The binder covered a largely helical surface of its target, a response regulator receiver protein from Cyanobacteriota. This surface combined leucines, methionines and phenylalanines with charged side chains and neighbouring loops. The binder, a 94-residue minibinder, met it mainly through helices 1 and 3 and strands 2 and 3.

Target sequence: MMRMEVFLLSRLDCLMNSVPPKAVTNVNRILVVDDLPDNSFLLQTVLENEGYQVEVADNGYVALEKIASHLPDLVLLDVMMPEMNGFEVTRRIRQNVSLPFIPILLVTGYSEPTPADGFDAGADGFIRKPIDFDDLLNRVQTILQPKQLIDP

Starting binder sequence: PSEEEEIERLSERAVEILEEVKRSGEITQAQNNELFEIISKLLKMKVGGKLEMKSKNHVQFIREVKGKEIWDQAKSPRSLFLLYSALLMLVLKH

Co-folded model of the target and the binder:
């Protein structure tokens, strides 16, 4: 049972890694912030298959710690989290004078706040649920445009 | 024939179909229907939530979290392949 799951997971991983990524050839780091493990797992799985390096934070406090220590190129940030929501995380990132500009995409539910509230907090865009993975990947690619001219 | 044996059989069949889809670069209606049925059953057995077929090739993964419905979707062959593969991986890690 454990042995079969390991073999099947290995076959899936190999299969997923053979899908041509739409992402650029350089390495971009994405931080996914979501308090729900299944959400972050699905996003991480899809984004890693597209060639991005992905880290996960399960709350706003861990997200801020990881941003300070492992500067990401993009943050995908769920809005509705307990204790510190995505708007508050965004504000703290924007208020931190030690951080460079980091693109932030907020992930919002069906009936949640409008884009104006997210832009007031300093976000660069929104992904509204339900997540369309084709739209997600295009939005990420657009924001992470191009770093190849800076490579020393 | 235990529940564990049925999960193993369904999971292996889903992997086989996904391998066929990868080789062809396309997903047929028959493959999509079979993947939909297999993954729906596996989710019910191991994870929770449900798949919903909104149209010929438009699939949503729907679950209730914090009293709210969350649903992810896929329509293109590439996004369907990725969604089914990611959901199967989720099943197997549970």
């Amino acid at each position: 049972m454990m042995r079969m799951e390991v073999f099947l997971l290995s076959r899936l991983d190999c299969l997923m890694n053979s899908v041509p990524p739409k992402a650029v050839t350089n390495v971009n780091r994405i931080l996914v912030v979501d308090d729900l493990p299944d959400n972050s797992f699905l996003l991480q799985t899809v984004l890693e298959n597209e060639g991005y390096q992905v880290e996960v934070a399960d709350n706003g406090y861990v997200a801020l710690e990881k941003i300070a220590s492992h500067l990401p190129d993009l943050v995908l940030l769920d809005v509705m989290m307990p204790e510190m929501n995505g708007f508050e995380v965004t504000r703290r990132i924007r208020q931190n004078v030690s951080l460079p500009f980091i693109p932030i995409l907020l992930v919002t539910g069906y009936s949640e706040p409008t884009p104006a509230d997210g832009f007031d907090a300093g976000a660069d865009g929104f992904i509204r649920k339900p997540i369309d993975f084709d739209d997600l990947l295009n939005r990420v690619q657009t924001i992470l445009q191009p770093k190849q001219l800076i490579d020393p | 024939p235990s529940e564990e044996e049925e999960i193993e059989r369904l999971s292996e069949r889903a992997v086989e179909i996904l391998e066929e889809v990868k080789r062809s670069g396309e997903i047929t209606q028959a493959q999509n229907n079979e993947l939909f049925e297999i993954i729906s059953k596996l989710l019910k057995m191991k994870v929770g939530g449900k798949l919903e077929m909104k149209s010929k090739n438009h699939v949503q993964f729907i679950r209730e979290v914090k009293g709210k419905e969350i649903w992810d979707q896929a329509k293109s062959p590439r996004s369907l392949f990725l969604l089914y593969s990611a959901l199967l991986m989720l099943v197997l890690k549970h």

All structures and binding outcomes here were computed, not measured. Each design made replacements in the baseline, meaning the best binder so far, and was compared with it.

## Design 1: positions 85 and 90

S to N at position 85 with L to R at position 90 gave worse predicted binding than the starting baseline. On helix 3, S85 had rested against target M16, and L90 against target D38 and F41. The variant could not be placed reliably, and neither replacement could be blamed alone.

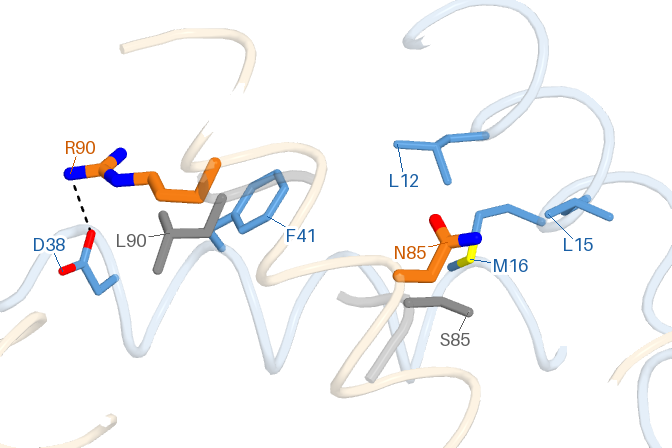
S to N at position 85 and L to R at position 90, with old side chains gray, new ones orange, and target residues including M16, D38 and F41 blue. The close-ups each come from a single predicted structure, whose polar contacts are dashed; the text follows the consensus of the predictions, so the two can differ.

## Design 2: positions 88 and 94

For L to Y at position 88 with H to K at position 94, predicted affinity was severely compromised. L88 on helix 3 had met target L12, while the terminal H94 only grazed target D38. Tyrosine may have been too bulky, but no dependable complex emerged and the effects were not separated.

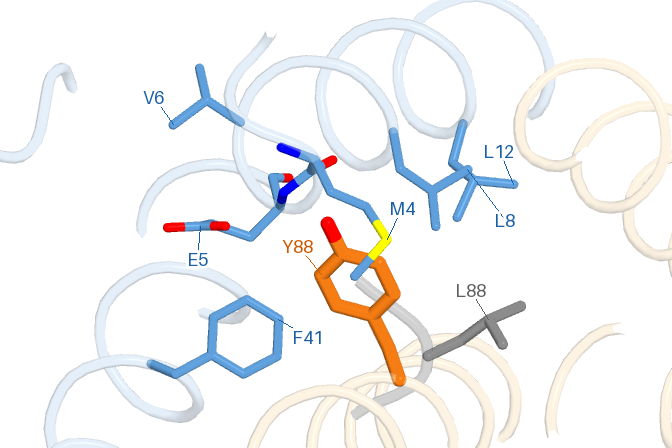
L to Y at position 88, near target L8, L12 and F41.

## Design 3: position 78

The R to K replacement at position 78 helped predicted binding and entered the baseline. Both side chains formed a salt bridge from helix 3 to target E50, while binder K22 lost its contact with target V19. The charge pairing survived, but the contacts did not explain lysine's advantage.

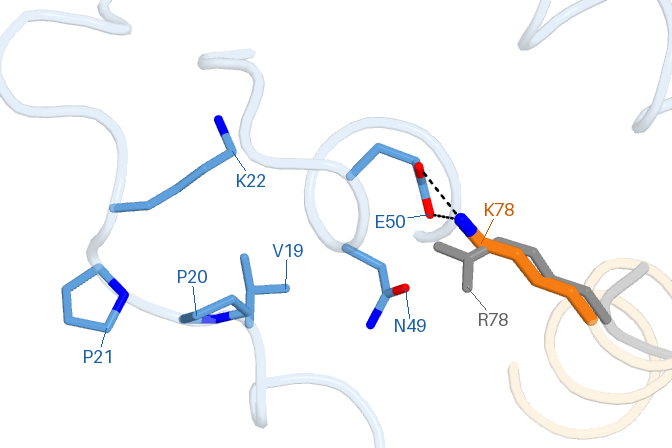
R to K at position 78, near target N49 and E50.

## Design 4: position 18

L to F at position 18, compared with the baseline, was predicted to reduce affinity sharply. L18 on helix 1 had only brushed target L12 and L15, and the variant's placement was uncertain. A light contact need not mean spare room: the rigid ring may not have fitted.

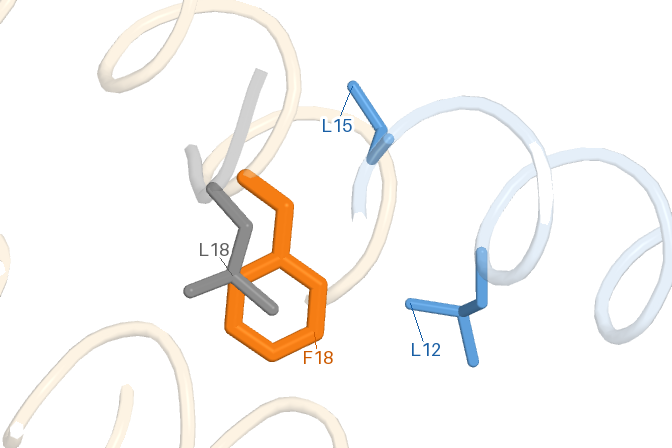
L to F at position 18, near target L12 and L15.

## Design 5: positions 82 and 87

After L to N at position 82 and L to W at position 87, modelled binding moved steeply downward. On helix 3, L82 had lain against target V46 and N49, and L87 against target L42. No convincing arrangement remained. Added polarity at one site, added bulk at the other, or both may have spoiled the packing.

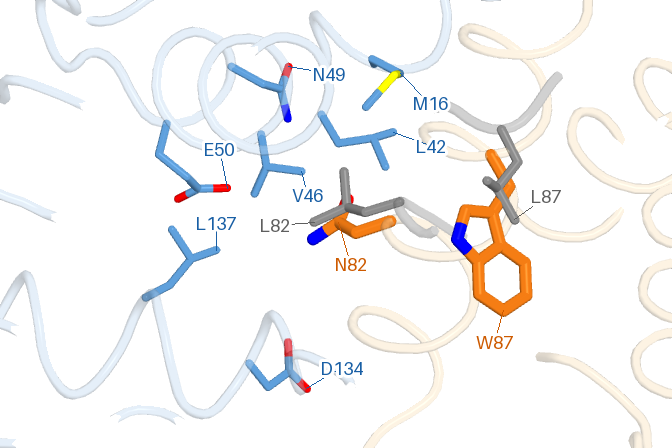
L to N at position 82 and L to W at position 87, near target L42, V46 and N49.

## Design 6: position 22

Against the baseline, K to E at position 22 came out far worse in prediction. K22 on helix 1 had leaned on target L15, and the variant had no clear binding mode. Glutamate reverses the charge and offers less hydrocarbon for packing, either of which could have mattered.

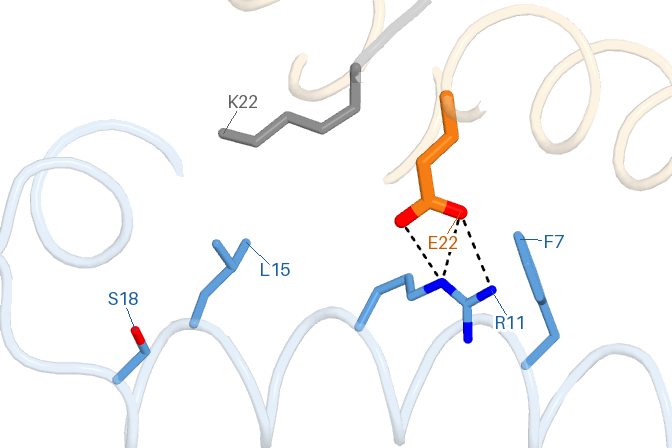
K to E at position 22, near target R11, L15 and S18.

## Design 7: positions 73 and 94

For Q to E at position 73 with H to N at position 94, predicted affinity was greatly improved, and both were carried forward. On strand 3, E73 kept the backbone hydrogen bonds to target I131 and F133 and added packing against target P130. It still touched target D132, but lost a hydrogen bond to it and brought a like charge close. N94 gave up histidine's hydrogen bond to target D38 and found no lasting partner. These mixed changes did not explain the gain, and neither replacement could take sole credit.

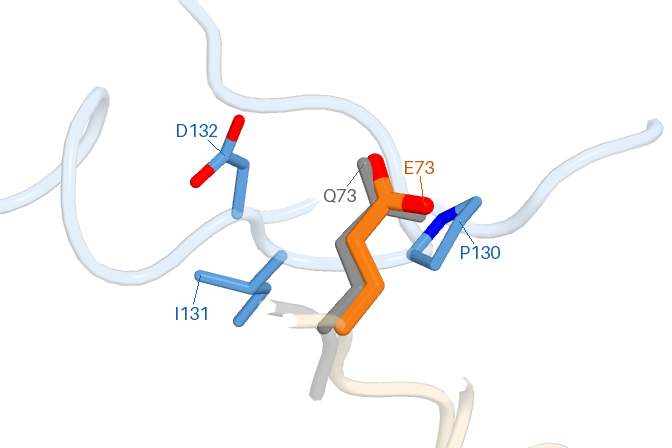
Q to E at position 73, near target P130, I131 and D132.

## Design 8: position 82

The L to R replacement at position 82 badly hurt predicted binding. Leucine had nestled among target M16, V46 and N49, whereas the arginine variant could not be positioned with confidence. Together with the earlier asparagine, this suggested that the partly greasy patch preferred a nonpolar partner.

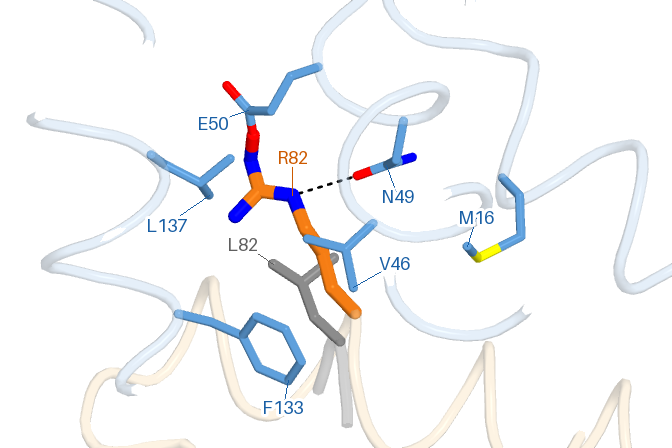
L to R at position 82, near target M16, V46 and N49.

## Design 9: position 76

S to H at position 76 was predicted to leave affinity far below the baseline's. S76, in the loop before helix 3, had hydrogen-bonded to target D134. The new complex was uncertain, but a histidine ring probably could not reproduce the geometry of that short hydroxyl side chain.

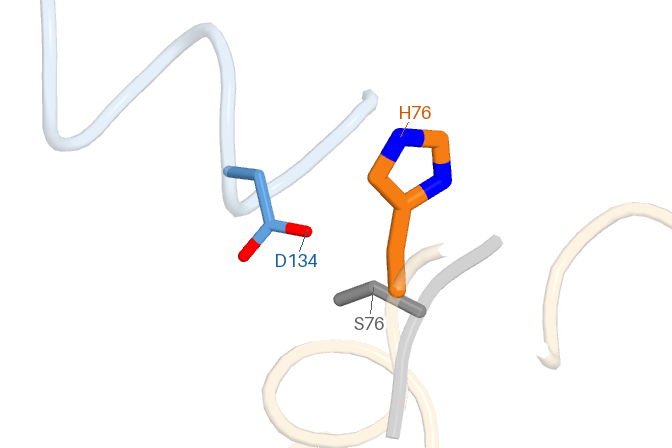
S to H at position 76, near target D134.

## Design 10: position 86

After A to Y at position 86, modelled binding fell sharply. Alanine's methyl group had sat against target T45, and the variant yielded no trustworthy complex. Where helices approach this closely, a large ring would probably force them apart.

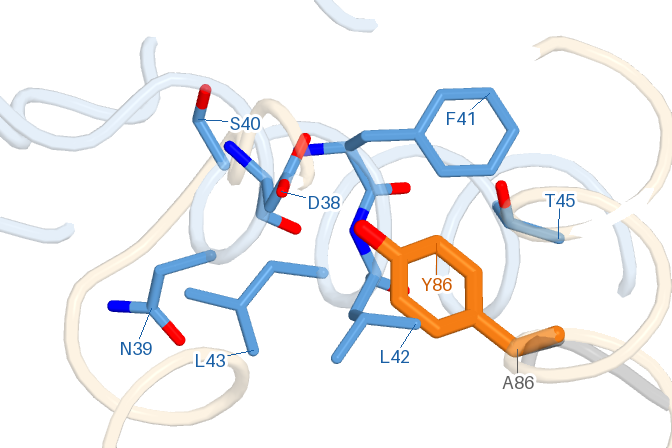
A to Y at position 86, laid onto the earlier design's pose near target F41, L42 and T45.

## Design 11: positions 4 and 81

E to I at position 4 with F to Y at position 81 gave a far worse prediction than the baseline. Position 4 on helix 1 had no stable target contact before or after. On helix 3, F81 had touched target L15 and M16, but Y81 kept only the former, and binder R63 lost its salt bridge to target D38. The added hydroxyl may have suited the nonpolar patch poorly, though position 4 could also have contributed.

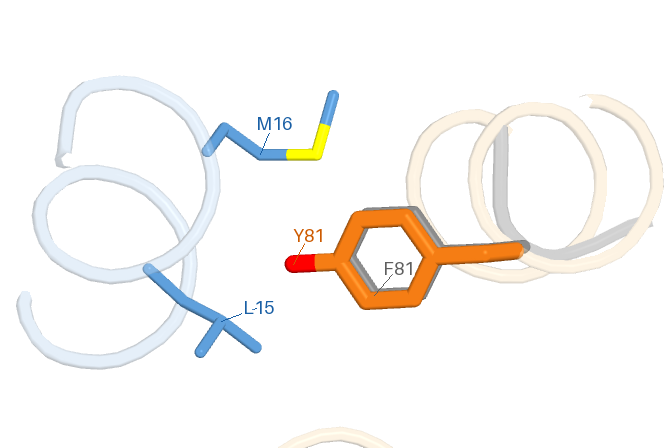
F to Y at position 81, near target L15 and M16.

## Design 12: positions 8 and 79

For E to W at position 8 with S to R at position 79, predicted affinity was heavily compromised. On helix 1, W8 kept target M4 and added target E5 and L8. On helix 3, R79 exchanged serine's hydrogen bond to target D134 for salt bridges to target E50 and D134. However, the binder shifted, and its V15, F61 and R63 lost packing against target L12, L42 and D38, respectively. The local gains apparently cost the wider fit.

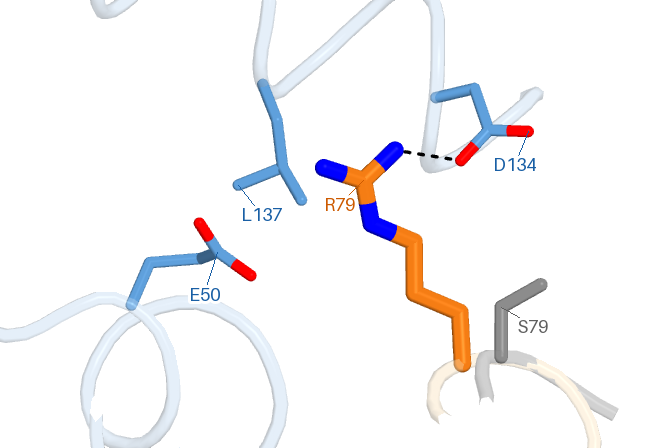
S to R at position 79, near target E50, D134 and L137, with the old binder laid onto the new pose.

## Design 13: position 68

The K to S replacement at position 68 greatly hurt predicted binding and left the binder's placement unresolved. K68 on strand 3 had only skimmed target M80, too little to explain the loss. Its positive charge may have complemented the target's nearby aspartates.

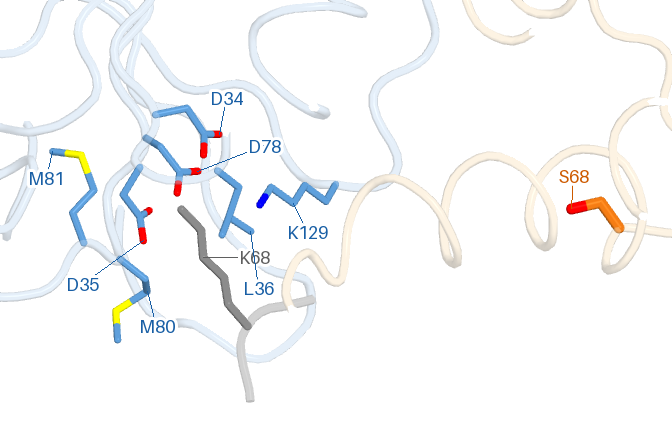
K to S at position 68, laid onto the earlier design's pose near target D34, D35, D78 and M80.

## Design 14: position 8

E to R at position 8, compared with the baseline, was predicted to reduce affinity. Both side chains touched target M4, and binder R63 gained a hydrogen bond to target N39. The contacts did not account for the decline, although the charge reversal may have played a part.

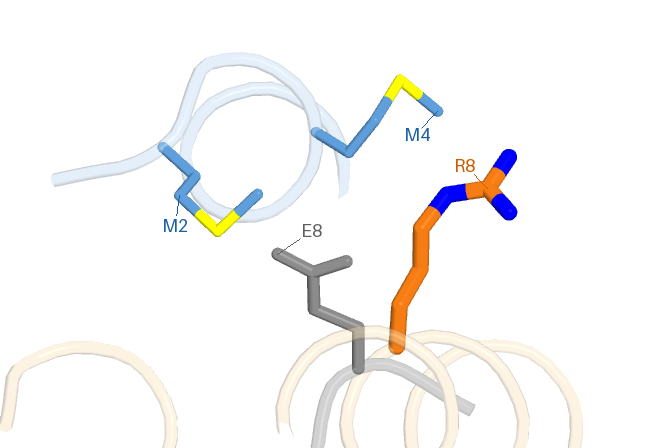
E to R at position 8, near target M2 and M4.

## Design 15: position 90

After L to Y at position 90, computed binding dropped far below the baseline. Leucine had packed against target D38, F41 and L42. Tyrosine kept the first two and hydrogen-bonded to the aspartate, but lost the third, while binder K68 came near the like-charged target K129. A new hydrogen bond apparently could not make up for leucine's nonpolar fit.

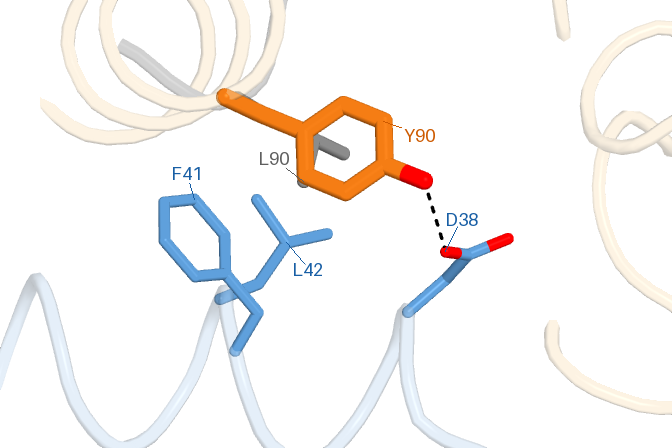
L to Y at position 90, near target D38, F41 and L42.

## Design 16: position 86

Against the baseline, A to G at position 86 was predicted to be far worse, with no reliable binding geometry. Glycine removed the methyl group that had met target T45 and may have loosened helix 3. Since tyrosine also fared badly, this site seemed to need a small, helix-favoring side chain.

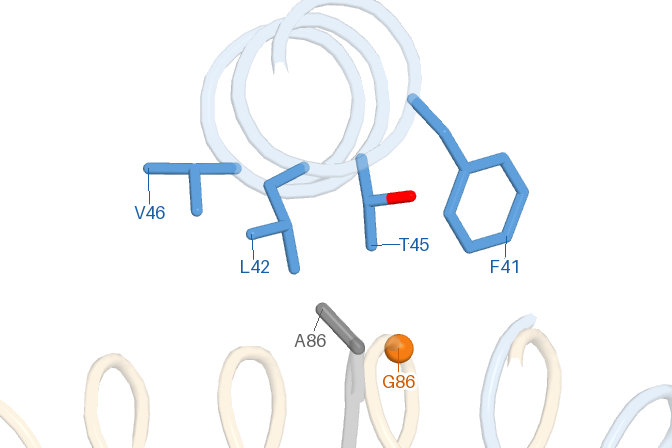
A to G at position 86, near target L42, T45 and V46.

## Design 17: position 60

For Q to M at position 60, predicted affinity was compromised. Q60 on strand 2 had just reached target P130, while methionine held no consistent contact. Binder L51 and A86 gained contacts, but binder F61 lost target L42 and binder R63 lost its salt bridge to target D38, suggesting an indirect cost.

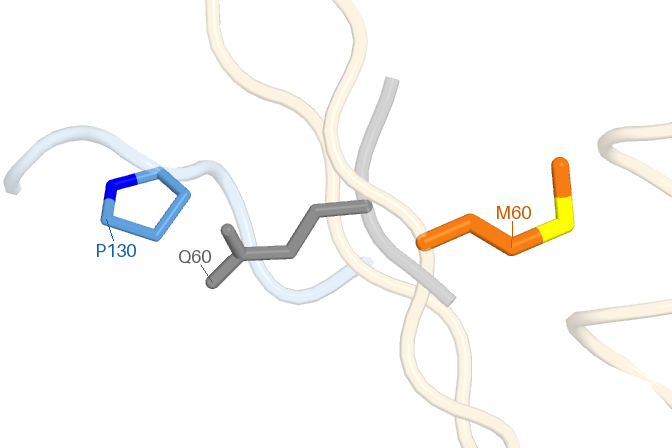
Q to M at position 60, near target P130.

## Design 18: position 72

The D to Y replacement at position 72 strongly helped predicted binding and was kept. On strand 3, aspartate had touched only target F133. Tyrosine packed against target L42, L43, I131 and F133 and hydrogen-bonded to both the side chain and backbone of target N39. Binder W71 also gained target Y110 and K129, though some packing elsewhere was lost. The ring probably filled a hydrophobic pocket ill-suited to a charge, with its hydroxyl satisfied at the rim.

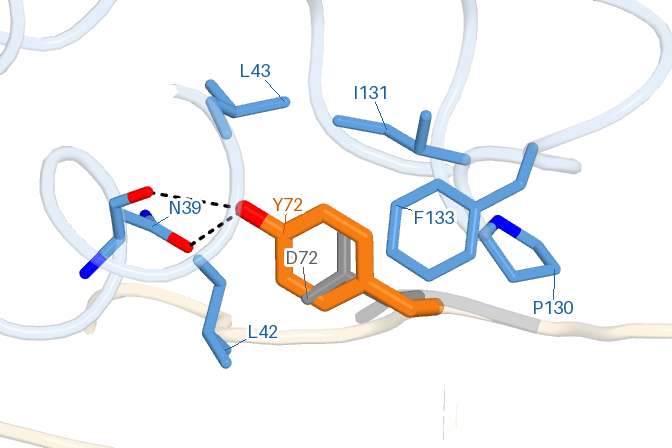
D to Y at position 72, near target N39, L42, L43, I131 and F133.

## What the predictions favored

Design 18 was the best overall, with far better predicted binding than the start. It carried D to Y at position 72, Q to E at position 73, R to K at position 78 and H to N at position 94.

Final binder sequence: PSEEEEIERLSERAVEILEEVKRSGEITQAQNNELFEIISKLLKMKVGGKLEMKSKNHVQFIREVKGKEIWYEAKSPKSLFLLYSALLMLVLKN

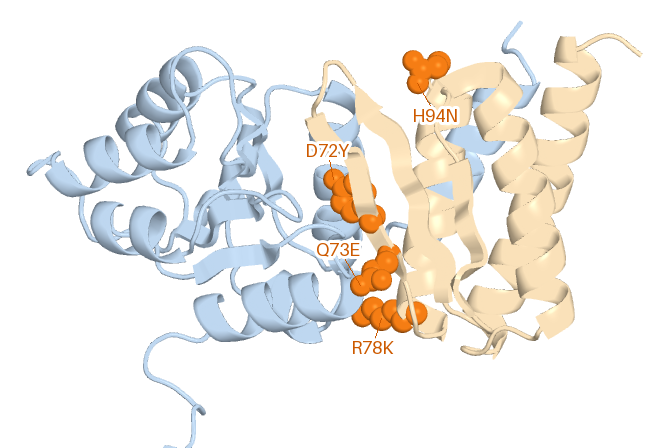
The final complex, with the target pale blue, the binder pale orange and side chains that differ from the start as orange spheres.

The predictions favored a closely fitted nonpolar face on binder helix 3, with F81, L82, L87, L88 and L90 around a small A86. On strand 3, they favored tyrosine at position 72, beside backbone pairing with target I131 and F133. Binder E73 and N94 were supported only as a pair.

Around this core, they favored lysine at position 78 for target E50, serine at position 76 for target D134, and lysine at position 68, which in the final model formed salt bridges with target D34, D35 and D78. They disfavored added bulk at positions 18, 86 and 90, glycine at 86, polar side chains at 82, methionine at 60, and charge reversals at 8 and 22.